# Mutating a nanobody against a GFA family protein

A surface that mixes oily and polar groups is a difficult one to cover. Burying its hydrophobic side chains is favorable, but each polar group buried with them gives up water and needs a new partner. The site studied here, on a GFA family protein from Gammaproteobacteria, posed this problem, with phenylalanines and isoleucines lying among charged residues, hydroxyls and exposed loop backbone.

Target sequence: MATSLVATCTCGGFRFESEREPIFQLTCHCLHCRQVSQAPSTNFAFFKLAESEVKGKTVVHSFTTDSGTKTIRETCATCGEMLLDRTEGFPQIIGVVADRIQPPYEFQARCHVWVASKCNEVAVPEGVKMFAGNMH

Starting nanobody (VHH): QVQLVESGGGLVQAGDSLRLSCAASGRDFSVLAMGWFRQAPGKERERVASILTEDGDTDYADSVKGRFTISRDNAKRTLYLQMNTLKPEDTAVYYCAAGASSDFEYWGQGTQVTVSS

The predicted pose of the binder on its target:
């Protein structure tokens, strides 16, 4: 039997559910993620929005990348934890901060992106694909 | 790294069709999605269409729905944009793009499409 994936913030004011496993998983090192999350990197699991349900109030942090793409990061309106990634480029998908997904889910990054802006002290596991991204 | 090379642009008349191609190469071609963007002189770059790598799910800008079709040939690592019923307002440089996250990290050099009335 398929088990729904559930993600919550620490305070319980936000809930994400998906009937399906993520279609893609990555670790992002971009400066915008680091600023919003206050962490050296962010693990994302991407899901189809049509197979997902999102409840709870969030605060939107939007910005335009060097490529001109408008991207959105959402934090919990109550506790401030980073939760979601959305982009105008792909409105049919939603990214969820993988650390928020409840067990038995285990995150495994398929790749690391934006490593050109990676913190020096953060290690990328051996054998994992890396992409520098467009950050200069 | 991923390299993207567009082709198929040119000068056409309003109402004509044109097919753009984007050849993708690189050792670690592991991307979430690919797409076509365009930029007319003096305007901001805009999304035209996108396609998810995993299952081929597509999305289109309202201005091109019903006229343009994005598709992908996984075996050839080639992305296509079929542009039908072209209008002068479709005149732009068209860029192929690929991304592993919510931002597109890789871009081609662009191919010019000019639609004359």
């Amino acid at each position: 039997m398929a088990t729904s994936l559930v993600a919550t913030c620490t305070c319980g004011g936000f809930r994400f559910e998906s009937e399906r496993e993520p279609i893609f998983q990555l670790t992002c090192h971009c400066l915008h993620c680091r600023q919003v999350s206050q962490a050296p990197s962010t693990n994302f699991a991407f899901f189809k929005l049509a197979e997902s349900e999102v409840k709870g109030k969030t605060v939107v942090h939007s910005f335009t990348t060097d490529s001109g793409t408008k991207t959105i990061r959402e934090t919990c309106a109550t506790c401030g934890e980073m939760l979601l990634d959305r982009t105008e480029g792909f409105p049919q998908i939603i990214g969820v901060v993988a650390d928020r997904i409840q067990p038995p889910y285990e995150f495994q990054a398929r790749c690391h992106v934006w490593v050109a802006s990676k913190c020096n002290e953060v290690a990328v596991p051996e054998g994992v694909k890396m992409f520098a991204g467009n950050m200069h | 790294q991923v390299q993207l090379v567009e082709s198929g642009g040119g000068l056409v008349q309003a109402g004509d069709s044109l097919r753009l191609s984007c050849a993708a190469s690189g050792r670690d071609f592991s991307v979430l999605a690919m797409g076509w963007f365009r930029q007319a002189p003096g305007k901001e770059r805009e999304r035209v269409a996108s396609i998810l790598t995993e299952d081929g799910d597509t999305d289109y800008a309202d201005s091109v729905k019903g006229r343009f079709t994005i598709s992908r040939d996984n075996a050839k690592r080639t992305l296509y944009l079929q542009m039908n019923t072209l209008k002068p307002e479709d005149t732009a440089v068209y860029y192929c793009a690929a991304g592993a996250s919510s931002d597109f990290e890789y871009w081609g050099q662009g191919t010019q499409v000019t639609v004359s009335s």

All structures and binding outcomes described here were computed, and none was measured. Residues are numbered sequentially along each chain, without an antibody numbering scheme. Each trial mutated the binder and was compared with the parent sequence, meaning the best design up to that point.

## Trial 1: L32V, A33P and E105R

With L32V and A33P in CDR1 and E105R in CDR3, predicted binding was essentially unchanged. L32 had rested against target I23, F46 and I93, whereas the smaller valine only grazed target R110. Proline kept alanine's contact with target F90, and R105 left target W114 and G133 to brush N134 and M135. The binder shifted, losing side-chain bonds to target R110 and K48 but gaining backbone hydrogen bonds to Q92 and N134. These changes may have offset one another, and the mutations were not kept.

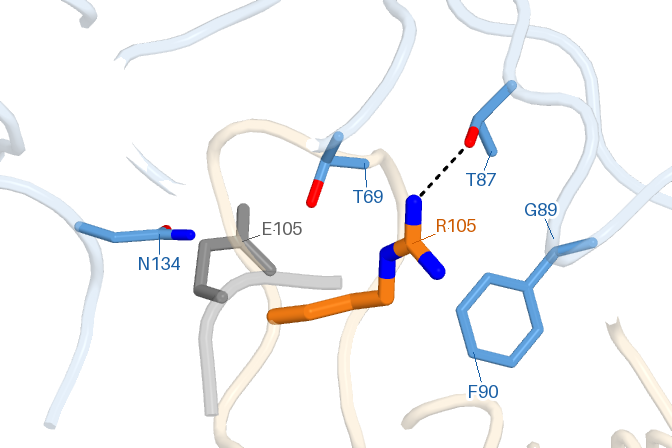
E105R near target T69, T87, G89, F90 and N134, with the old binder laid onto the new pose, the old side chain gray, the new one orange and target residues blue. Only one of the repeated predictions is pictured each time, with dashes for its possible hydrogen bonds; some don't hold up in repeat predictions, and the text doesn't count them.

## Trial 2: S102N

S102N, in CDR3, was predicted to boost binding greatly. Serine had hydrogen-bonded to target D85 and, through its backbone, to target T87. Asparagine preserved both bonds and also reached the target's hydrophobic F24, L26 and F46. Its amide probably suited this spot because it filled more space while still giving the carboxylate a partner. The pose also moved, bringing binder S101 against target F131 and the A100 backbone into a hydrogen bond with target R110. This variant became the parent sequence.

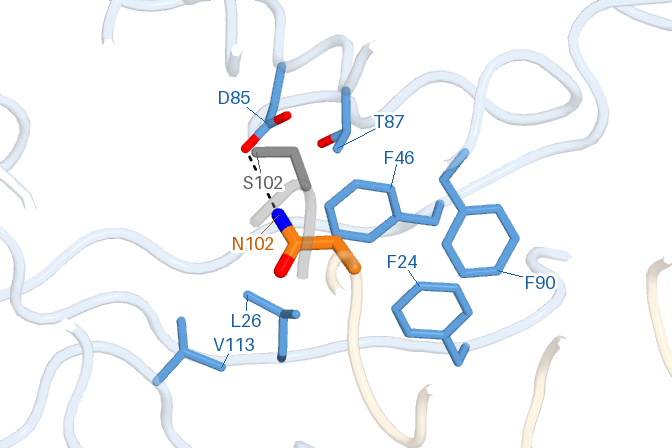
S102N among target F24, L26, F46, D85 and T87.

## Trial 3: D28S, D55N and S101R

Combining D28S (CDR1), D55N (CDR2) and S101R (CDR3) gave a far poorer predicted binder. In the parent sequence, D28 and D55 formed salt bridges with target K129 and K48, and S101 touched target F131. The variant could not be placed reliably, so its contacts were unknown. Removing the acids or adding a bulky cation could each have hurt, and all three mutations were discarded.

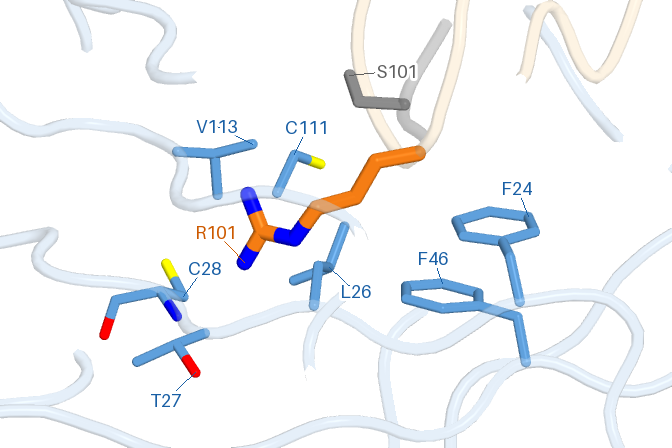
S101R near target F24, L26, C111 and V113, with the variant laid onto the earlier design's pose.

## Trial 4: S101T

S101T scored about level with the parent sequence. Threonine, one methyl group larger than serine, kept the contact with target F131 and added target V113. Next door, binder N102 lost its backbone hydrogen bond to target T87, perhaps cancelling a small gain in packing. Serine stayed.

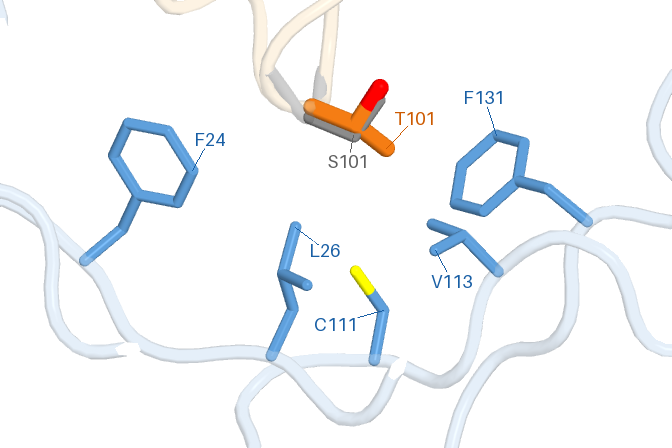
S101T beside target F24, L26, C111, V113 and F131.

## Trial 5: D103P

The CDR3 mutation D103P was predicted to diminish binding sharply. Aspartate had hydrogen-bonded to target T65 and S67, while proline made no lasting contact. The binder moved and also lost interactions with target R110 and K48. Proline offers those hydroxyls no side-chain partner and restricts the backbone, so both lost bonds and a distorted loop were plausible causes. D103 was retained.

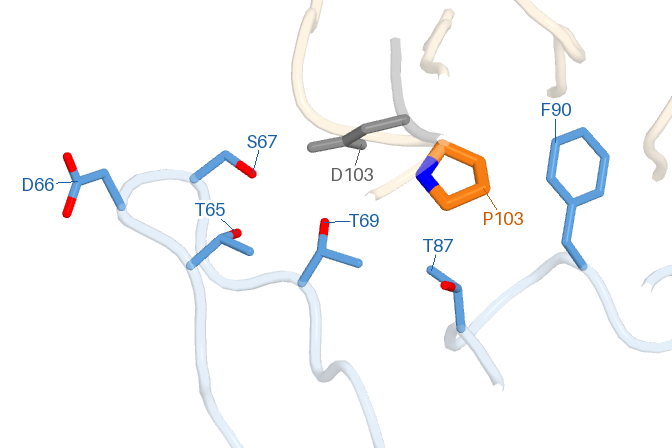
D103P near target T65, D66, S67 and T69.

## Trial 6: L52T, D57E and N102V

A variant carrying L52T and D57E in CDR2, together with N102V, scored far below the parent sequence. L52 had lain against target F90, Q92 and I93, D57 had paired with target K48, and N102 had bonded to target D85. No dependable model of the new complex emerged. Hydrophobic contact, salt-bridge geometry and hydrogen bonding were all put at risk together, so no single cause could be assigned. The variant was dropped.

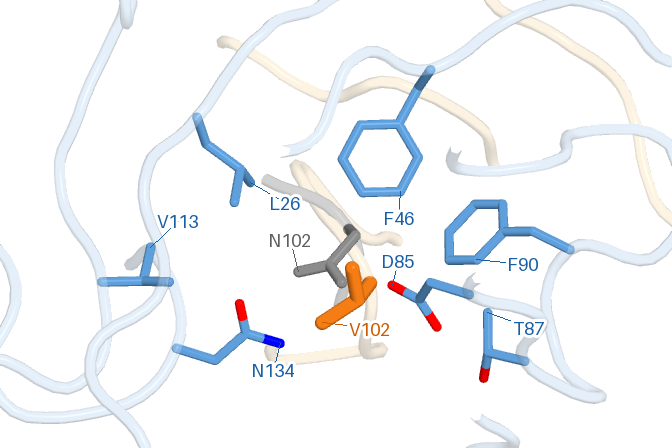
N102V with target L26, F46, D85, T87 and F90.

## Trial 7: T58R

T58R, in CDR2, left predicted binding about where it was. Threonine and arginine both merely skimmed target Q92, although binder D57 gained some contact with that residue. Position 58 seemed too peripheral for the added length and charge to matter, and threonine remained.

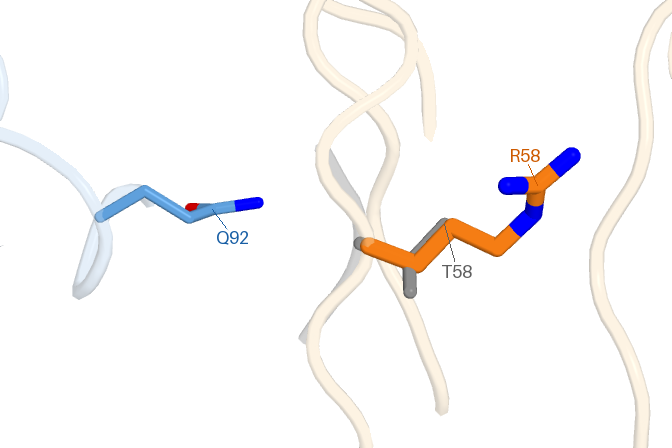
T58R next to target Q92.

## Trial 8: L32V and N102L

The pair L32V and N102L was predicted to bind much more weakly. V32 kept leucine's contact with target F24 but lost R110. L102 held the backbone bond to target T87 and pressed against F44, F46 and D85, without hydrogen-bonding to that acid. Leucine is close to asparagine in size, but covering a carboxylate with hydrocarbon was probably costly. Binder bonds to target Q92, K48 and R110 also disappeared, and neither mutation was carried forward.

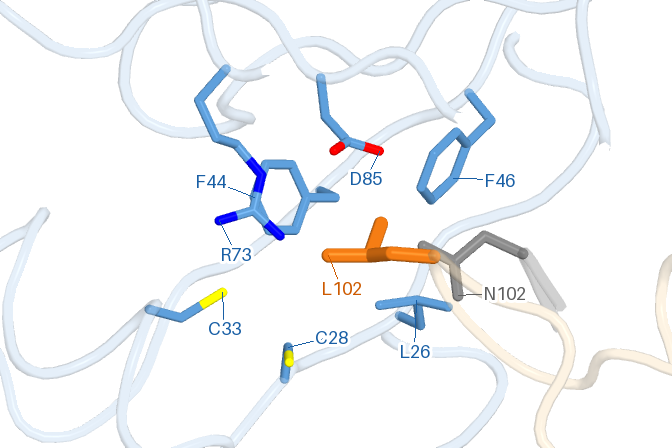
N102L among target L26, F44, F46, R73 and D85.

## Trial 9: L32V and S101T

Together, L32V and S101T made neither a better nor a poorer predicted binder. V32 stayed on target F24 and exchanged R110 for F90, T101 again added target V113 to F131, and binder N102 slipped off target L26. The parent sequence stood. Since valine was tolerated here, N102L looked the likelier cause of the loss in trial 8.

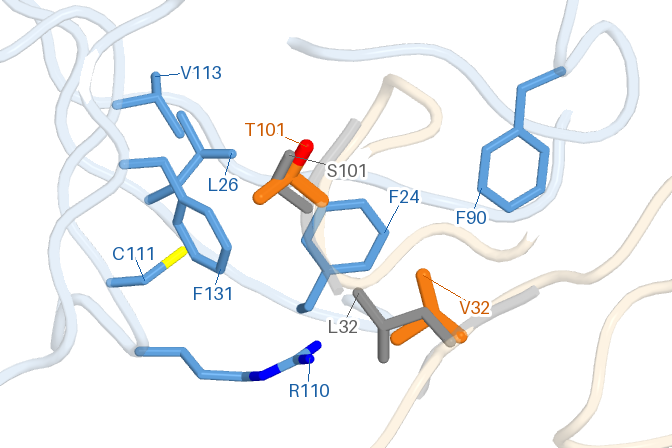
S101T and L32V with target F24, F90, R110, V113 and F131.

## Trial 10: A100E and E105Q

The CDR3 mutations A100E and E105Q produced a better predicted binder. A100 had touched target F131 and made a backbone hydrogen bond to target R110. Glutamate gave up that bond, kept F131 and formed a salt bridge with target K129, while Q105 lay against F131 as E105 had. In effect, a negative charge moved to where it could meet a lysine. That was a plausible explanation, but neither mutation was tested alone, and binder S50 also gained contacts with target G89 and F90. Both mutations entered the parent sequence.

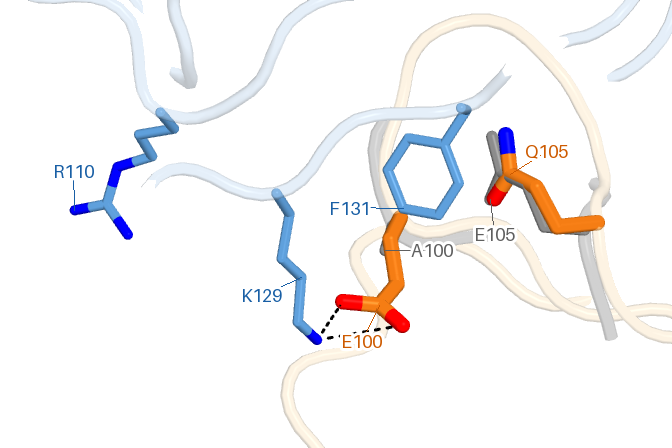
A100E and E105Q beside target R110, K129 and F131.

## Trial 11: D57L

On its own, D57L scored far below the new parent sequence. Leucine preserved the contact and backbone hydrogen bond with target Q92 but lost aspartate's contact and salt bridge with target K48. Binder S50 also lost interactions with target F90 and Q92. The charge pair may therefore have helped seat the surrounding part of CDR2. Aspartate was kept.

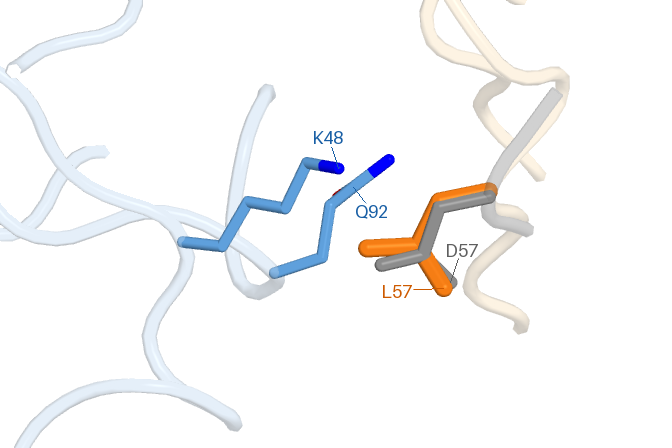
D57L beside target K48 and Q92.

## Trial 12: L32Y, S50M and D59L

Introducing L32Y with the CDR2 mutations S50M and D59L was predicted to diminish binding severely. L32 had touched target F24, S50 had hydrogen-bonded to target Q92 and the G89 backbone, and D59 had sat against target P91 and Q92. The variant's position on the target was too uncertain to read contacts from. Crowding by larger side chains or loss of the serine hydroxyl might have been responsible, and the set was rejected.

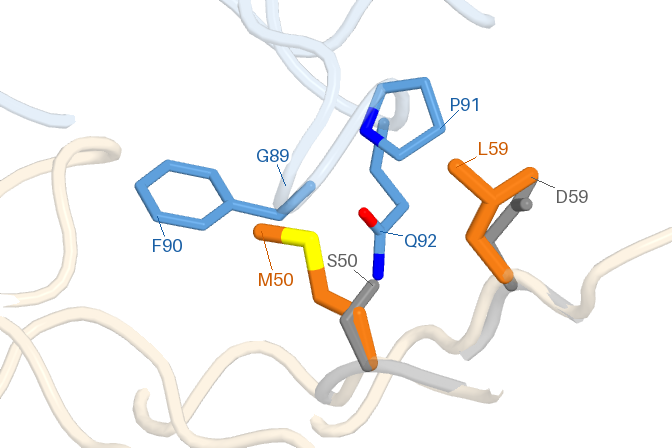
S50M and D59L near target G89, F90, P91 and Q92, with the variant laid onto the earlier design's pose.

## Trial 13: S101T and N102V

S101T with N102V yielded a much poorer predicted binder. T101 met target V113 and F131, where serine had made only glancing contacts. V102 touched target F46 and I93 but lost asparagine's hydrogen bonds to D85 and T87 and its contacts with L26 and W114. Because S101T had been neutral on the previous parent sequence, suspicion fell on valine, whose side chain cannot hydrogen-bond to the acid. Neither mutation was adopted.

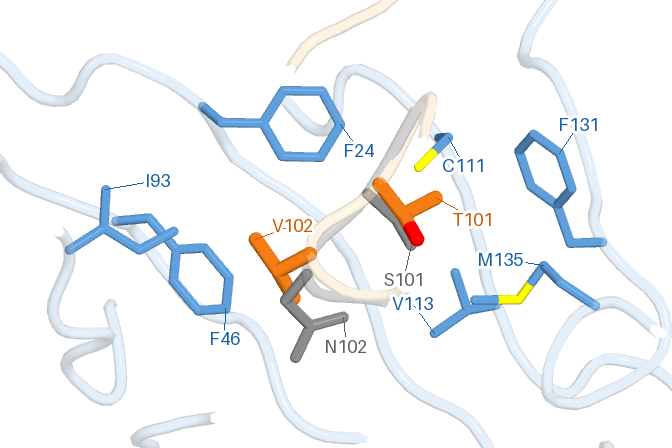
N102V and S101T with target F24, F46, I93, V113 and F131.

## Trial 14: L52V and F104L

With L52V in CDR2 and F104L in CDR3, the nanobody was predicted to bind far more weakly. V52 still touched target Q92 and I93, and L104 kept target F90 but lost G89. Binder F37 and S50 lost contacts too. Two smaller side chains may have loosened the fit around this target loop, though the modest local changes did not fully explain so large a drop. The parent sequence was unchanged.

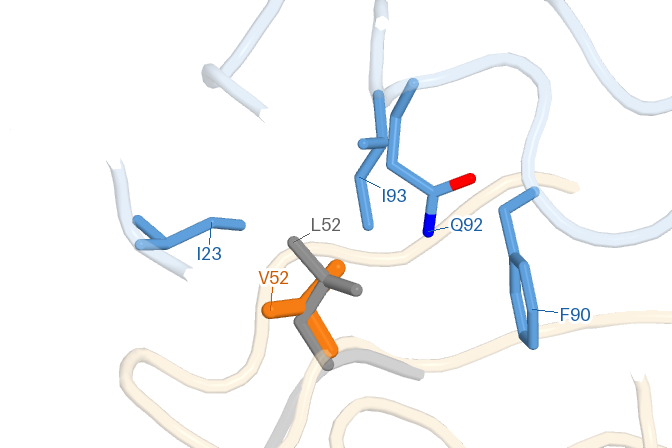
L52V near target I23, F90, Q92 and I93.

## Trial 15: L32V, G99A and F104Y

L32V combined with G99A and F104Y in CDR3 scored above the parent sequence. V32 maintained the contact with target F24. Glycine had made no stable contact, whereas alanine's methyl reached target F90. Tyrosine kept the ring against target G89 and F90, added S67, and hydrogen-bonded to the G89 backbone. Binder S50, N102 and D103 each gave up a hydrogen bond. The earlier neutral results with L32V suggested that the gain came from CDR3, but no variant separated the mutations. All three were carried forward.

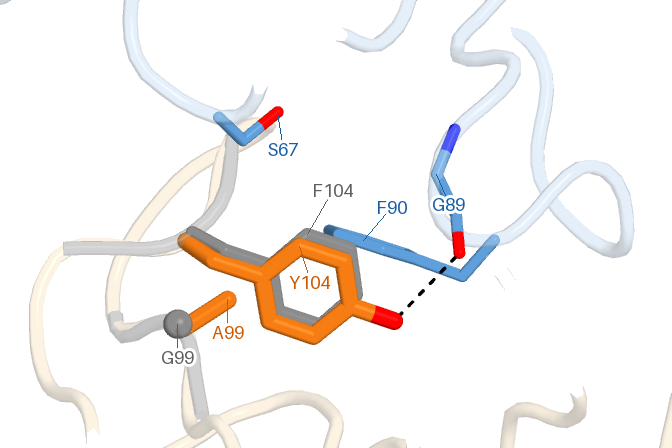
F104Y and G99A with target S67, G89 and F90.

## Trial 16: D28N and N102G

D28N plus N102G was predicted to diminish binding substantially. D28 had made a backbone hydrogen bond to target K129, while N28 had no persistent partner. G102 only brushed the target, giving up the bond to D85 and the packing against L26, F46 and W114. Removing the side chain probably left a gap, although D28N may also have contributed. Both were discarded.

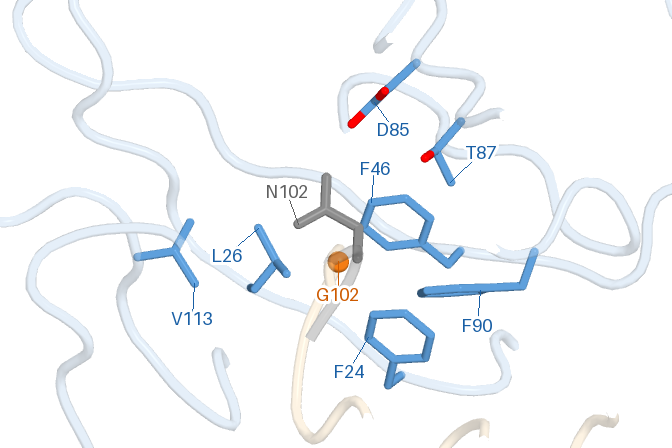
N102G among target F24, L26, F46, D85 and T87.

## Trial 17: D55E, D59G and N102H

The variant with D55E, D59G and N102H was a far poorer predicted binder. E55 touched target I23 and K48 but lost the K48 salt bridge, and binder E54 lost its own with target R20. G59 left target P91 and scarcely reached Q92. H102 fitted against target F24, L26 and F46 and made a backbone bond to T87, yet it did not bond to D85 despite being polar. Any of these losses could have mattered, and the parent sequence was retained.

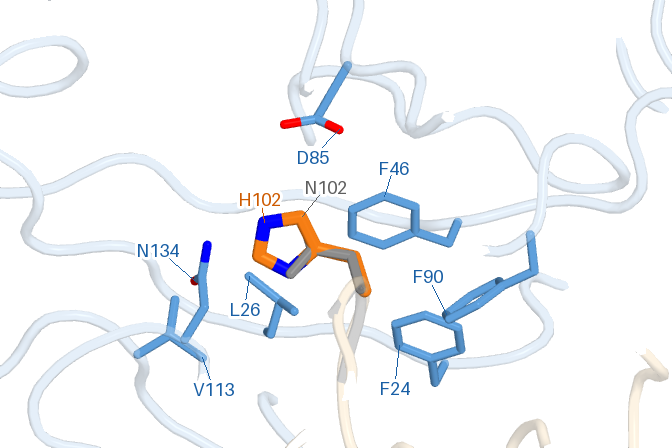
N102H among target F24, L26, F46 and D85.

## The final design

The best design came from trial 15 and carried L32V, G99A, A100E, S102N, F104Y and E105Q. It was predicted to bind far more tightly than the starting nanobody, and its interface was modelled with confidence.

Final sequence: QVQLVESGGGLVQAGDSLRLSCAASGRDFSVVAMGWFRQAPGKERERVASILTEDGDTDYADSVKGRFTISRDNAKRTLYLQMNTLKPEDTAVYYCAAAESNDYQYWGQGTQVTVSS

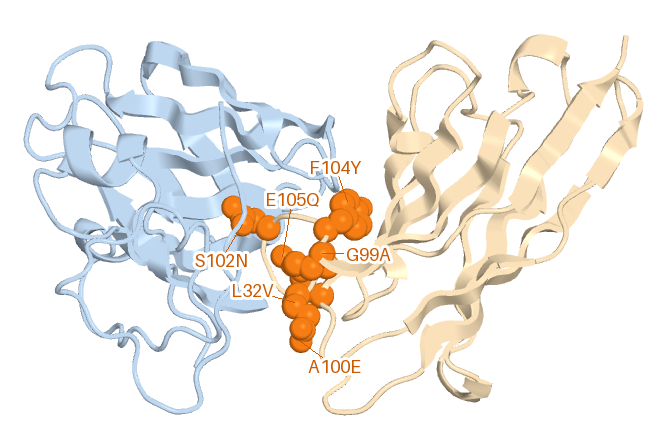
The whole final complex, with the target pale blue, the binder pale orange and side chains that differ from the start as orange spheres.

## What this target wants from a binder

At binder position 102, the predictions favored asparagine, which filled the space by target L26 and F46 while hydrogen-bonding to D85. Serine made the bond with less packing. Leucine, valine, glycine and histidine appeared only in much poorer predicted binders, always alongside other mutations, and none bonded to D85 where contacts could be read.

Around target G89 to I93, the favored arrangement was close packing with well-placed hydroxyls, supplied by binder S50, L52, A99 and Y104. Acids were favored opposite the target's lysines, with binder D55 and D57 at K48 and E100 at K129, and binder D103 served the hydroxyls of target T65 and S67. Of these acids, D57 and D103 had the support of single mutations.

Binder positions 32, 58 and 101 tolerated valine, arginine and threonine, respectively, with no clear benefit. The predictions argued against proline at 103, leucine at 57, shrinking 52 and 104 together, and more generally against adding hydrophobic contact at the expense of a polar partner for the target's charged groups.